Mutational analysis of a nanobody designed against Cas6

The target is the CRISPR system precrRNA processing endoribonuclease RAMP protein Cas6, from Eubacteriales.

Target sequence: MNPYTIYVYGQGKEKWEIGDYCVFDITLFGSGTEHAGVYLDALIAAEQKGWGAERIPFRLVHVTDQDSGRLIYAGGKSWIRNLIPRAVSVKERNAAYACLVFDTPLRVVSGNKLFQKLPFDMVIQFLTRRISLMTARYTDFNLEWDIEEMMRQAAEIRTVGESWKEIPFFRYSMNQRDGKLELASKMGWILYEGDLSPFVPVLELGSRLRLGKGATIGFGHYNIYYDK

Starting nanobody, numbered sequentially rather than by an antibody scheme: QVQLQESGGGLVQPGGSLRLSCAASGRTSSTLASSWFRQAPGKEREFVAVAFTFFNEDFYADSVQGRFTVSRDDAKNTVYLQMNSLKPEDTAVYYCAIFALRENGKFLIYWGQGTQVTVSA

Predicted structure:
């Protein structure tokens, strides 16, 4: 489990040409924020070596702190102190509906099969596990969750509607037994109904940490919308 | 407050077509998605089709994929559902639903009152 996620802008673009700009975020969590310089150094090294298994050349134009817009890197110079870690603030709210819209591929695997339906208790099971592991590994924070009660409450939440499209995704493994792997995934949306208020903090954290597999390659990002 | 009114339902033979319309009155600051749901007698309401403003493609329930098409006419503030190759199992009350974002960032679901579609030999 790694202390970072990636989000790539311009979802749906299949072909790239020389001179195109690719914009993405890397988000660091917990103690991972103390190593921001290492992540920047890795991006600079990738500029020299090329991107991915095919060593596609690219230029790292600039890096900014997302919230302030201040430069972290440009023109061979870095200002890593301009990157400011921020505490996560999750506001409580009343919610009778929650709509999750996945704008990156989602890979949730159960019994060696990609999900067909995404019941709310499955979402909570994966999110609470991910948040607990990230918290234990990369923070000094102690979670005081009653997981058994949360799962019991989550089972009462119903799905109003959901739909998913299969997304073919291929990746090279740097560990290489096999050169190219298909990562079965889906994109889509889901709407839940019930007493969602107790789950707002988990869902908000999950929107930052990702759901399912592949957070470090940008999978599992969702936007979330609540209605009373 | 937004009010939604569906129309275009009716009786049709298997293999036929219908076009449902959903006229919105009142105004939201923005529409996140325009969608259709349906409810057959004795069953729960189920998803049929959705068009989100930020996806390039629309989404459909498996049971209607390739037969139904959702669309919008923003000038008329109207959502459509084109239903082709209709089957008896498509018989239901069809509901329009608008997923809206208000200027204060609040998300709301507006539901229509429904229109009956009956597919029988």
């Amino acid at each position: 489990m790694n202390p970072y996620t990636i989000y790539v802008y311009g979802q749906g673009k299949e072909k790239w040409e020389i001179g195109d700009y690719c914009v993405f975020d890397i988000t660091l969590f917990g103690s991972g924020t103390e190593h921001a310089g290492v992540y920047l150094d890795a991006l600079i090294a990738a500029e020299q070596k090329g991107w991915g298994a095919e060593r596609i050349p690219f230029r790292l134009v600039h890096v900014t702190d997302q919230d302030s817009g201040r430069l972290i890197y440009a023109g061979g110079k870095s200002w890593i102190r301009n990157l400011i870690p921020r505490a996560v603030s999750v506001k409580e709210r009343n919610a009778a509906y929650a709509c999750l819209v996945f704008d990156t591929p989602l890979r949730v695997v159960s019994g060696n099969k990609l999900f067909q339906k995404l019941p709310f208790d499955m979402v909570i099971q994966f999110l609470t596990r991910r948040i607990s592991l990230m918290t234990a590994r990369y923070t000094d924070f102690n979670l005081e969750w009653d997981i058994e009660e949360m799962m019991r409450q989550a089972a009462e939440i119903r799905t109003v509607g959901e739909s998913w499209k299969e997304i073919p995704f291929f990746r090279y493994s740097m560990n290489q037994r096999d050169g190219k792997l298909e990562l079965a995934s889906k994109m889509g949306w889901i709407l839940y109904e019930g007493d969602l208020s107790p789950f707002v903090p988990v869902l908000e954290l999950g929107s930052r940490l990702r759901l399912g597999k592949g957070a470090t390659i940008g999978f599992g990002h969702y936007n979330i919308y609540y209605d009373k | 407050q937004v009010q939604l009114q569906e129309s275009g339902g009716g009786l049709v033979q298997p293999g036929g077509s219908l076009r449902l319309s959903c006229a919105a009155s009142g105004r939201t600051s923005s529409t996140l998605a325009s969608s259709w749901f349906r409810q057959a007698p004795g069953k729960e309401r189920e998803f049929v089709a959705v068009a989100f403003t930020f996806f390039n493609e629309d989404f459909y329930a498996d049971s209607v994929q390739g037969r139904f098409t959702v669309s919008r006419d923003d000038a008329k503030n109207t959502v459509y559902l084109q239903m082709n190759s209709l089957k008896p199992e498509d018989t239901a009350v069809y509901y329009c639903a608008i997923f809206a974002l208000r200027e204060n960032g609040k998300f709301l679901i507006y539901w229509g009152q429904g229109t009956q579609v009956t597919v029988s030999a």

However plausible they appear, all structures and binding effects described here are computed, not measured.

(1) The mutation D58Y, in the binder's CDR2, is predicted to be damaging relative to the starting design. D58 has no stable contact with the target, and the tyrosine variant cannot be placed reliably, so the contacts do not explain the loss. The starting design remains the incumbent.

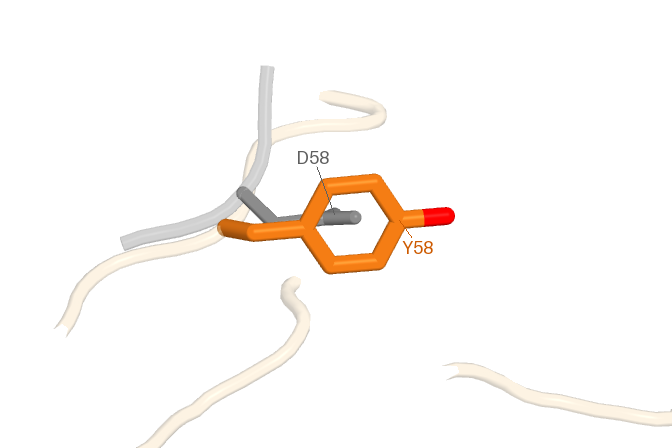
The D58Y site, with the old side chain in gray and the new one in orange; target residues, blue in close-ups, are too distant to be drawn here. The close-ups each come from a single predicted structure, whose polar contacts are dashed; the discussion ignores those that don't recur across predictions.

(2) With V50I in CDR2, the nanobody is predicted to bind more tightly. Both valine and isoleucine rest against target W189. Isoleucine retains the β-branch and adds one carbon, so it probably fills the space beside the indole ring more completely. This variant becomes the incumbent.

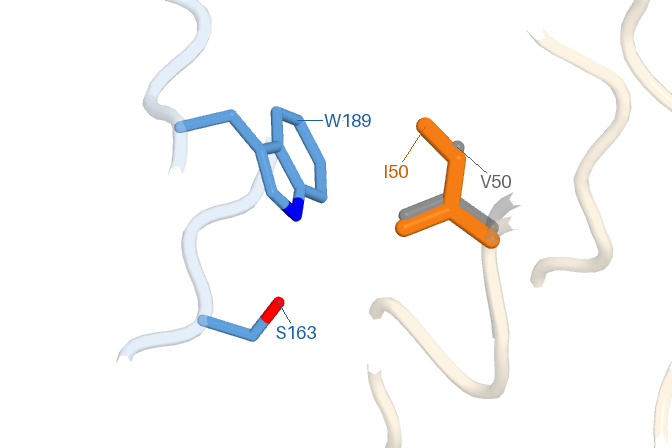
V50I beside target S163 and W189.

(3) Combining I50L in CDR2 with I109V in CDR3 gives a large predicted loss. In the incumbent, I50 meets target W189 and I109 meets target L191, whereas the variant has no dependable binding mode. Moving a branch point and removing a carbon could each loosen a close hydrophobic fit, but their effects cannot be separated. Both isoleucines are retained.

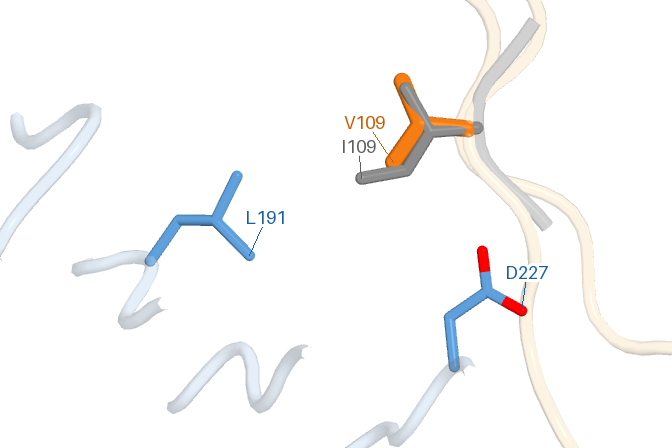
I109V with target L191 and D227.

(4) The variant carrying F54W and F59M in CDR2 and F99L in CDR3 is far inferior by the score. Before mutation, binder F54 lies against target V101, binder F59 covers target S163, K165, G188 and W189, and binder F99 touches target C99 and W189. The new contacts cannot be assigned with confidence. Enlarging one ring while removing two others plausibly disturbs packing across these target strands, although no single mutation can be blamed. None is kept.

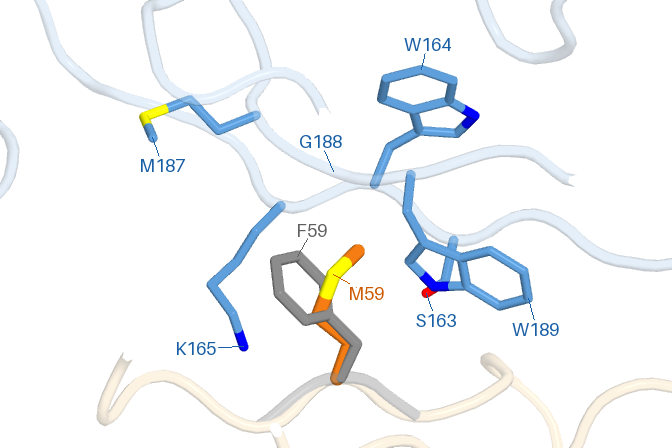
F59M, superimposed on the earlier design's pose, with target S163, K165, G188 and W189 among the residues drawn.

(5) Introducing I109R into CDR3 is predicted to be severely damaging. The isoleucine makes a nonpolar contact with target L191, and no reliable complex emerges with arginine. A long, charged side chain is probably costly to accommodate against a leucine, which offers nothing to replace its lost hydration. The incumbent stands.

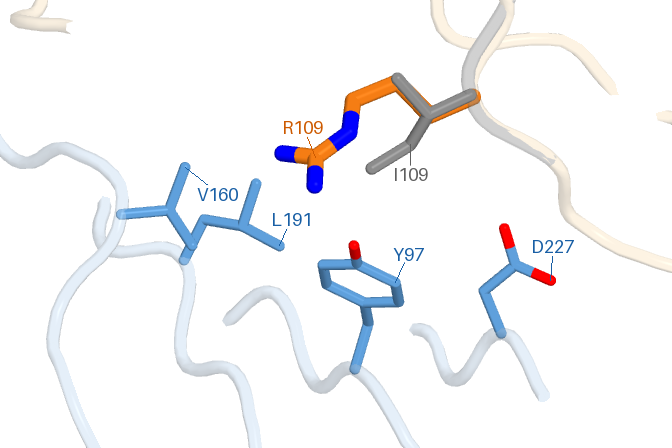
I109R, overlaid on the earlier pose, near target Y97, V160, L191 and D227.

(6) A variant pairing E57M in CDR2 with F99Y in CDR3 is predicted to bind more weakly. Binder E57 forms a salt bridge with target K165, which neutral methionine cannot reproduce. Tyrosine adds a hydroxyl to a ring that sits against target C99 and W189, where it may lack a polar partner. Either could account for the loss, but the variant's placement is uncertain. Both mutations are discarded.

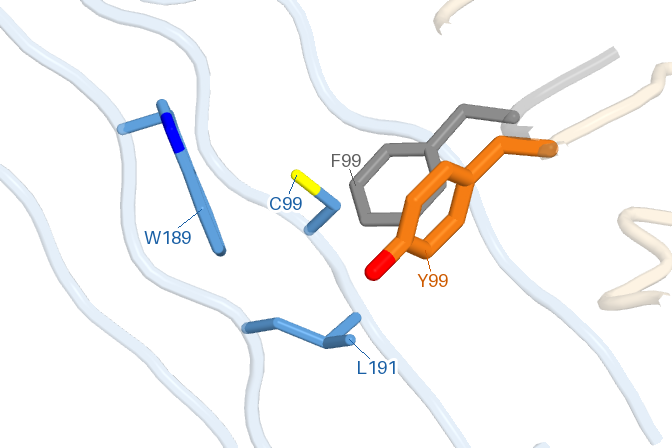
F99Y with target C99, W189 and L191.

(7) The CDR2 mutation I50S produces a large predicted loss. I50 presses on target W189, and with the small, polar serine no convincing complex is obtained. Taken with the advantage of isoleucine over valine, this suggests that the position needs enough nonpolar bulk, suitably shaped, to cover the tryptophan. I50 stays.

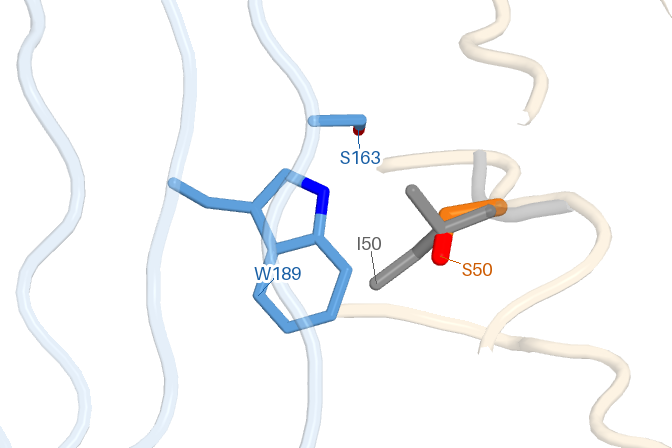
I50S, superimposed on the earlier pose, beside target S163 and W189.

(8) Together, the CDR2 mutations F52L and F55W are predicted to make binding much weaker. In the incumbent, F52 spans target V101 and W189, and F55 contacts target V101 and M187. The variant's own contacts are unresolved. Leucine may be too short to span the same gap, or tryptophan may crowd the loop, and this variant alone cannot distinguish the two. The incumbent is unchanged.

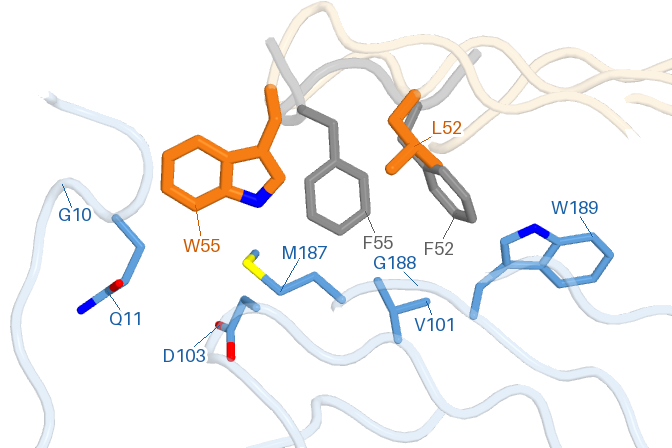
F52L and F55W, overlaid on the earlier pose, with target residues including V101, D103, M187 and W189.

(9) When F55W in CDR2 is paired with G105R in CDR3, the variant is far superior by the score. W55 preserves the contacts with target V101 and M187 and extends to target F102 and G188. Where G105 had no persistent contact, R105 hydrogen bonds to target N223, lies against target N223 and Y225, and forms a main-chain hydrogen bond with the backbone of target Y226. Elsewhere, binder F99 reaches target L191, binder N104 gains a backbone hydrogen bond to target R93, and binder K106 meets target K228. CDR3 thus appears better anchored along the target's last strand, although neither mutation is tested alone. The presence of W55 here also casts suspicion on F52L in the preceding variant. Both mutations enter the incumbent.

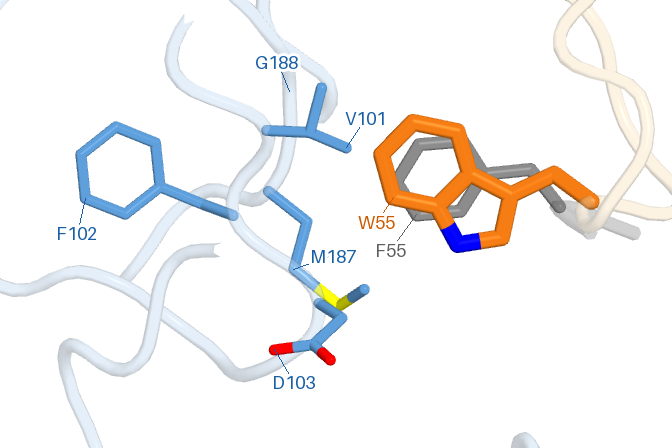
F55W with target V101, F102, D103, M187 and G188.

(10) A large predicted loss follows from F52R and D58N in CDR2 combined with L108I in CDR3. In the incumbent, F52 sits on target V101 and W189, D58 now makes a backbone hydrogen bond to target K165, and L108 only grazes target D227. The variant cannot be positioned reliably. Placing a charge on the hydrophobic patch beneath F52 is the likeliest cause, though the other mutations may contribute. All three are rejected.

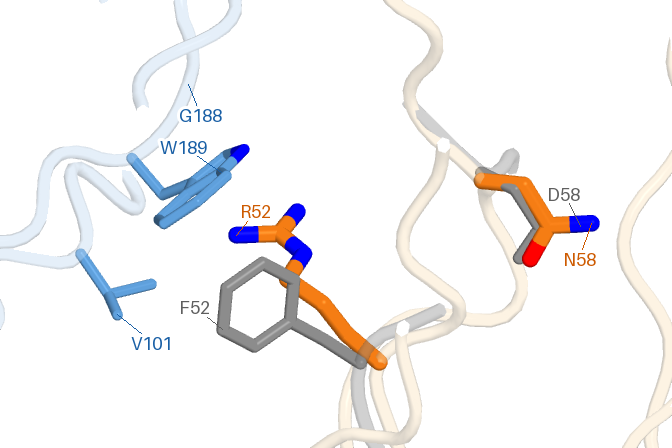
F52R and D58N, superimposed on the earlier pose, with target V101, G188 and W189.

(11) The combination of F54I and W55L in CDR2 with F107L in CDR3 is predicted to be tolerated, leaving binding about the same. I54 keeps the contact with target V101 and adds target N223. L55 also holds target V101, but exchanges target F102, M187 and G188 for D103. Binder F107 had covered target Y97, C99, L191, Y225, Y226 and D227; of these, leucine retains only the packing on Y225 and the main-chain hydrogen bond with Y226. Meanwhile, binder E57 gains packing against target K165, and binder R105 forms a salt bridge with target E204 while approaching the like charge of target R93. Gains and losses may cancel, and the incumbent is retained.

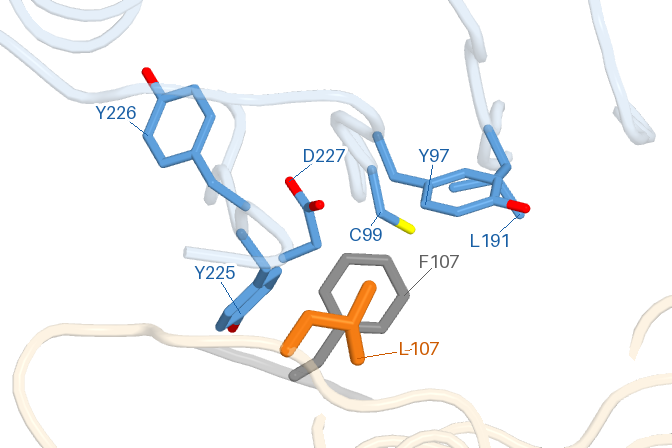
F107L with target Y97, C99, L191, Y225, Y226 and D227.

(12) With F52M in CDR2 and F107L in CDR3, the variant is far inferior by the score. It removes both the ring that bridges target V101 and W189 and the ring lodged among target Y97, L191 and Y225, and no trustworthy arrangement results. Because F107L was tolerated in the preceding combination, F52M is the stronger suspect, though the accompanying mutations there may have masked a cost. Neither is carried forward.

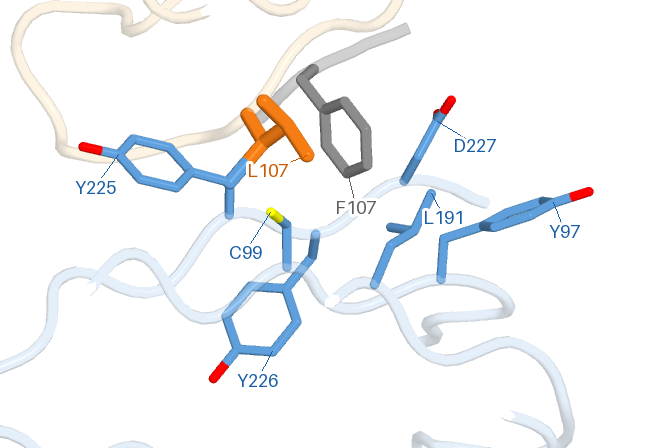
F107L in this variant, surrounded by target Y97, C99, L191 and Y225 to D227.

(13) The variant joining F54I and W55L in CDR2 to K106N in CDR3 is predicted to bind more tightly. I54 touches target N223 and Y225 as well as V101, and L55 again trades the wider reach of tryptophan for contact with target V101 and D103. N106 remains against target K228 and adds a hydrogen bond to target R93; a neutral amide plausibly suits these two basic neighbours better than lysine does. Binder R105 again pairs with target E204 near target R93, binder F52 gains target C99, and binder F59 loses target S163. Relative to variant 11, this one both keeps F107 and introduces N106, so the advantage cannot be assigned to K106N alone. All three mutations pass into the incumbent.

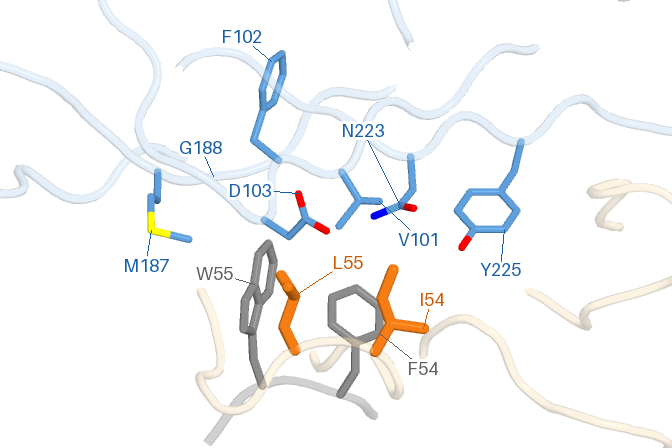
F54I and W55L with target residues including V101, D103, N223 and Y225.

(14) The single CDR2 mutation F59L is predicted to be strongly damaging. F59 lies across target K165, M187, G188 and W189, whereas the leucine variant has no well-defined placement. Target G188, lacking a side chain, probably leaves a flat surface that a ring covers better than a branched aliphatic group can. F59 is retained.

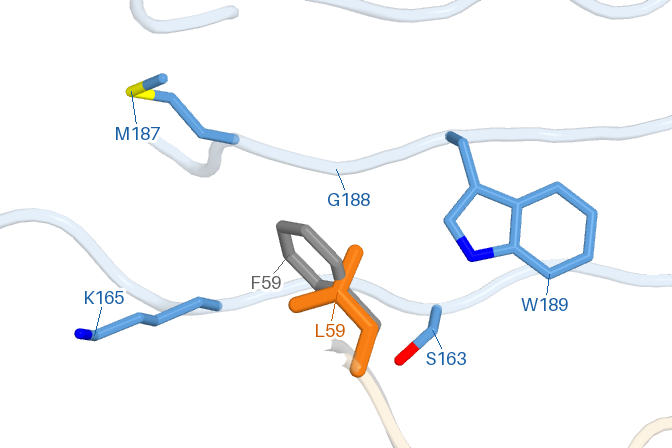
F59L with target S163, K165, M187, G188 and W189.

The best design overall is variant 13, which differs from the start by V50I, F54I, F55L, G105R and K106N. It is far superior to the starting nanobody by the score, and its interface is modelled with confidence.

Final sequence: QVQLQESGGGLVQPGGSLRLSCAASGRTSSTLASSWFRQAPGKEREFVAIAFTILNEDFYADSVQGRFTVSRDDAKNTVYLQMNSLKPEDTAVYYCAIFALRENRNFLIYWGQGTQVTVSA

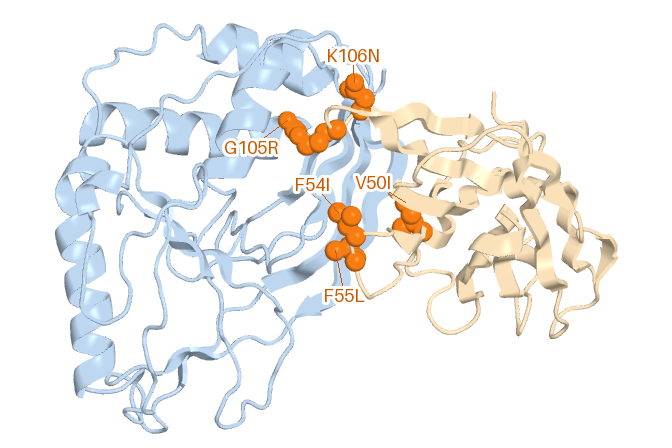
The final complex, with the target in pale blue, the binder in pale orange and the side chains that differ from the start as orange spheres.

The predictions favor a binder that covers the hydrophobic strand surface around target V101 and W189 with closely fitting CDR2 side chains. Single mutations support isoleucine at binder position 50 and phenylalanine at 59. Phenylalanine also appears important at 52, since every replacement accompanies a large predicted loss, although always alongside other mutations. Positions 54 and 55 are more permissive and accept aliphatic as well as aromatic residues. Binder E57 supplies a salt bridge to target K165, while the untested framework residues F37 and F47 add packing on target V160 and W189, respectively.

In CDR3, the predictions favor main-chain pairing with target Y226, supported by arginine at binder position 105, within reach of target E204, and a neutral hydrogen-bonding residue at 106, between target R93 and K228. Phenylalanine at 107 packs broadly, although leucine is tolerated in one combination. Isoleucine remains the safer choice at 109, even though it makes no steady contact in the final model. The changes to avoid are a small polar residue at binder position 50, loss of the ring at 52 or 59, arginine at 109, tyrosine at 58, and the pairing of E57M with F99Y.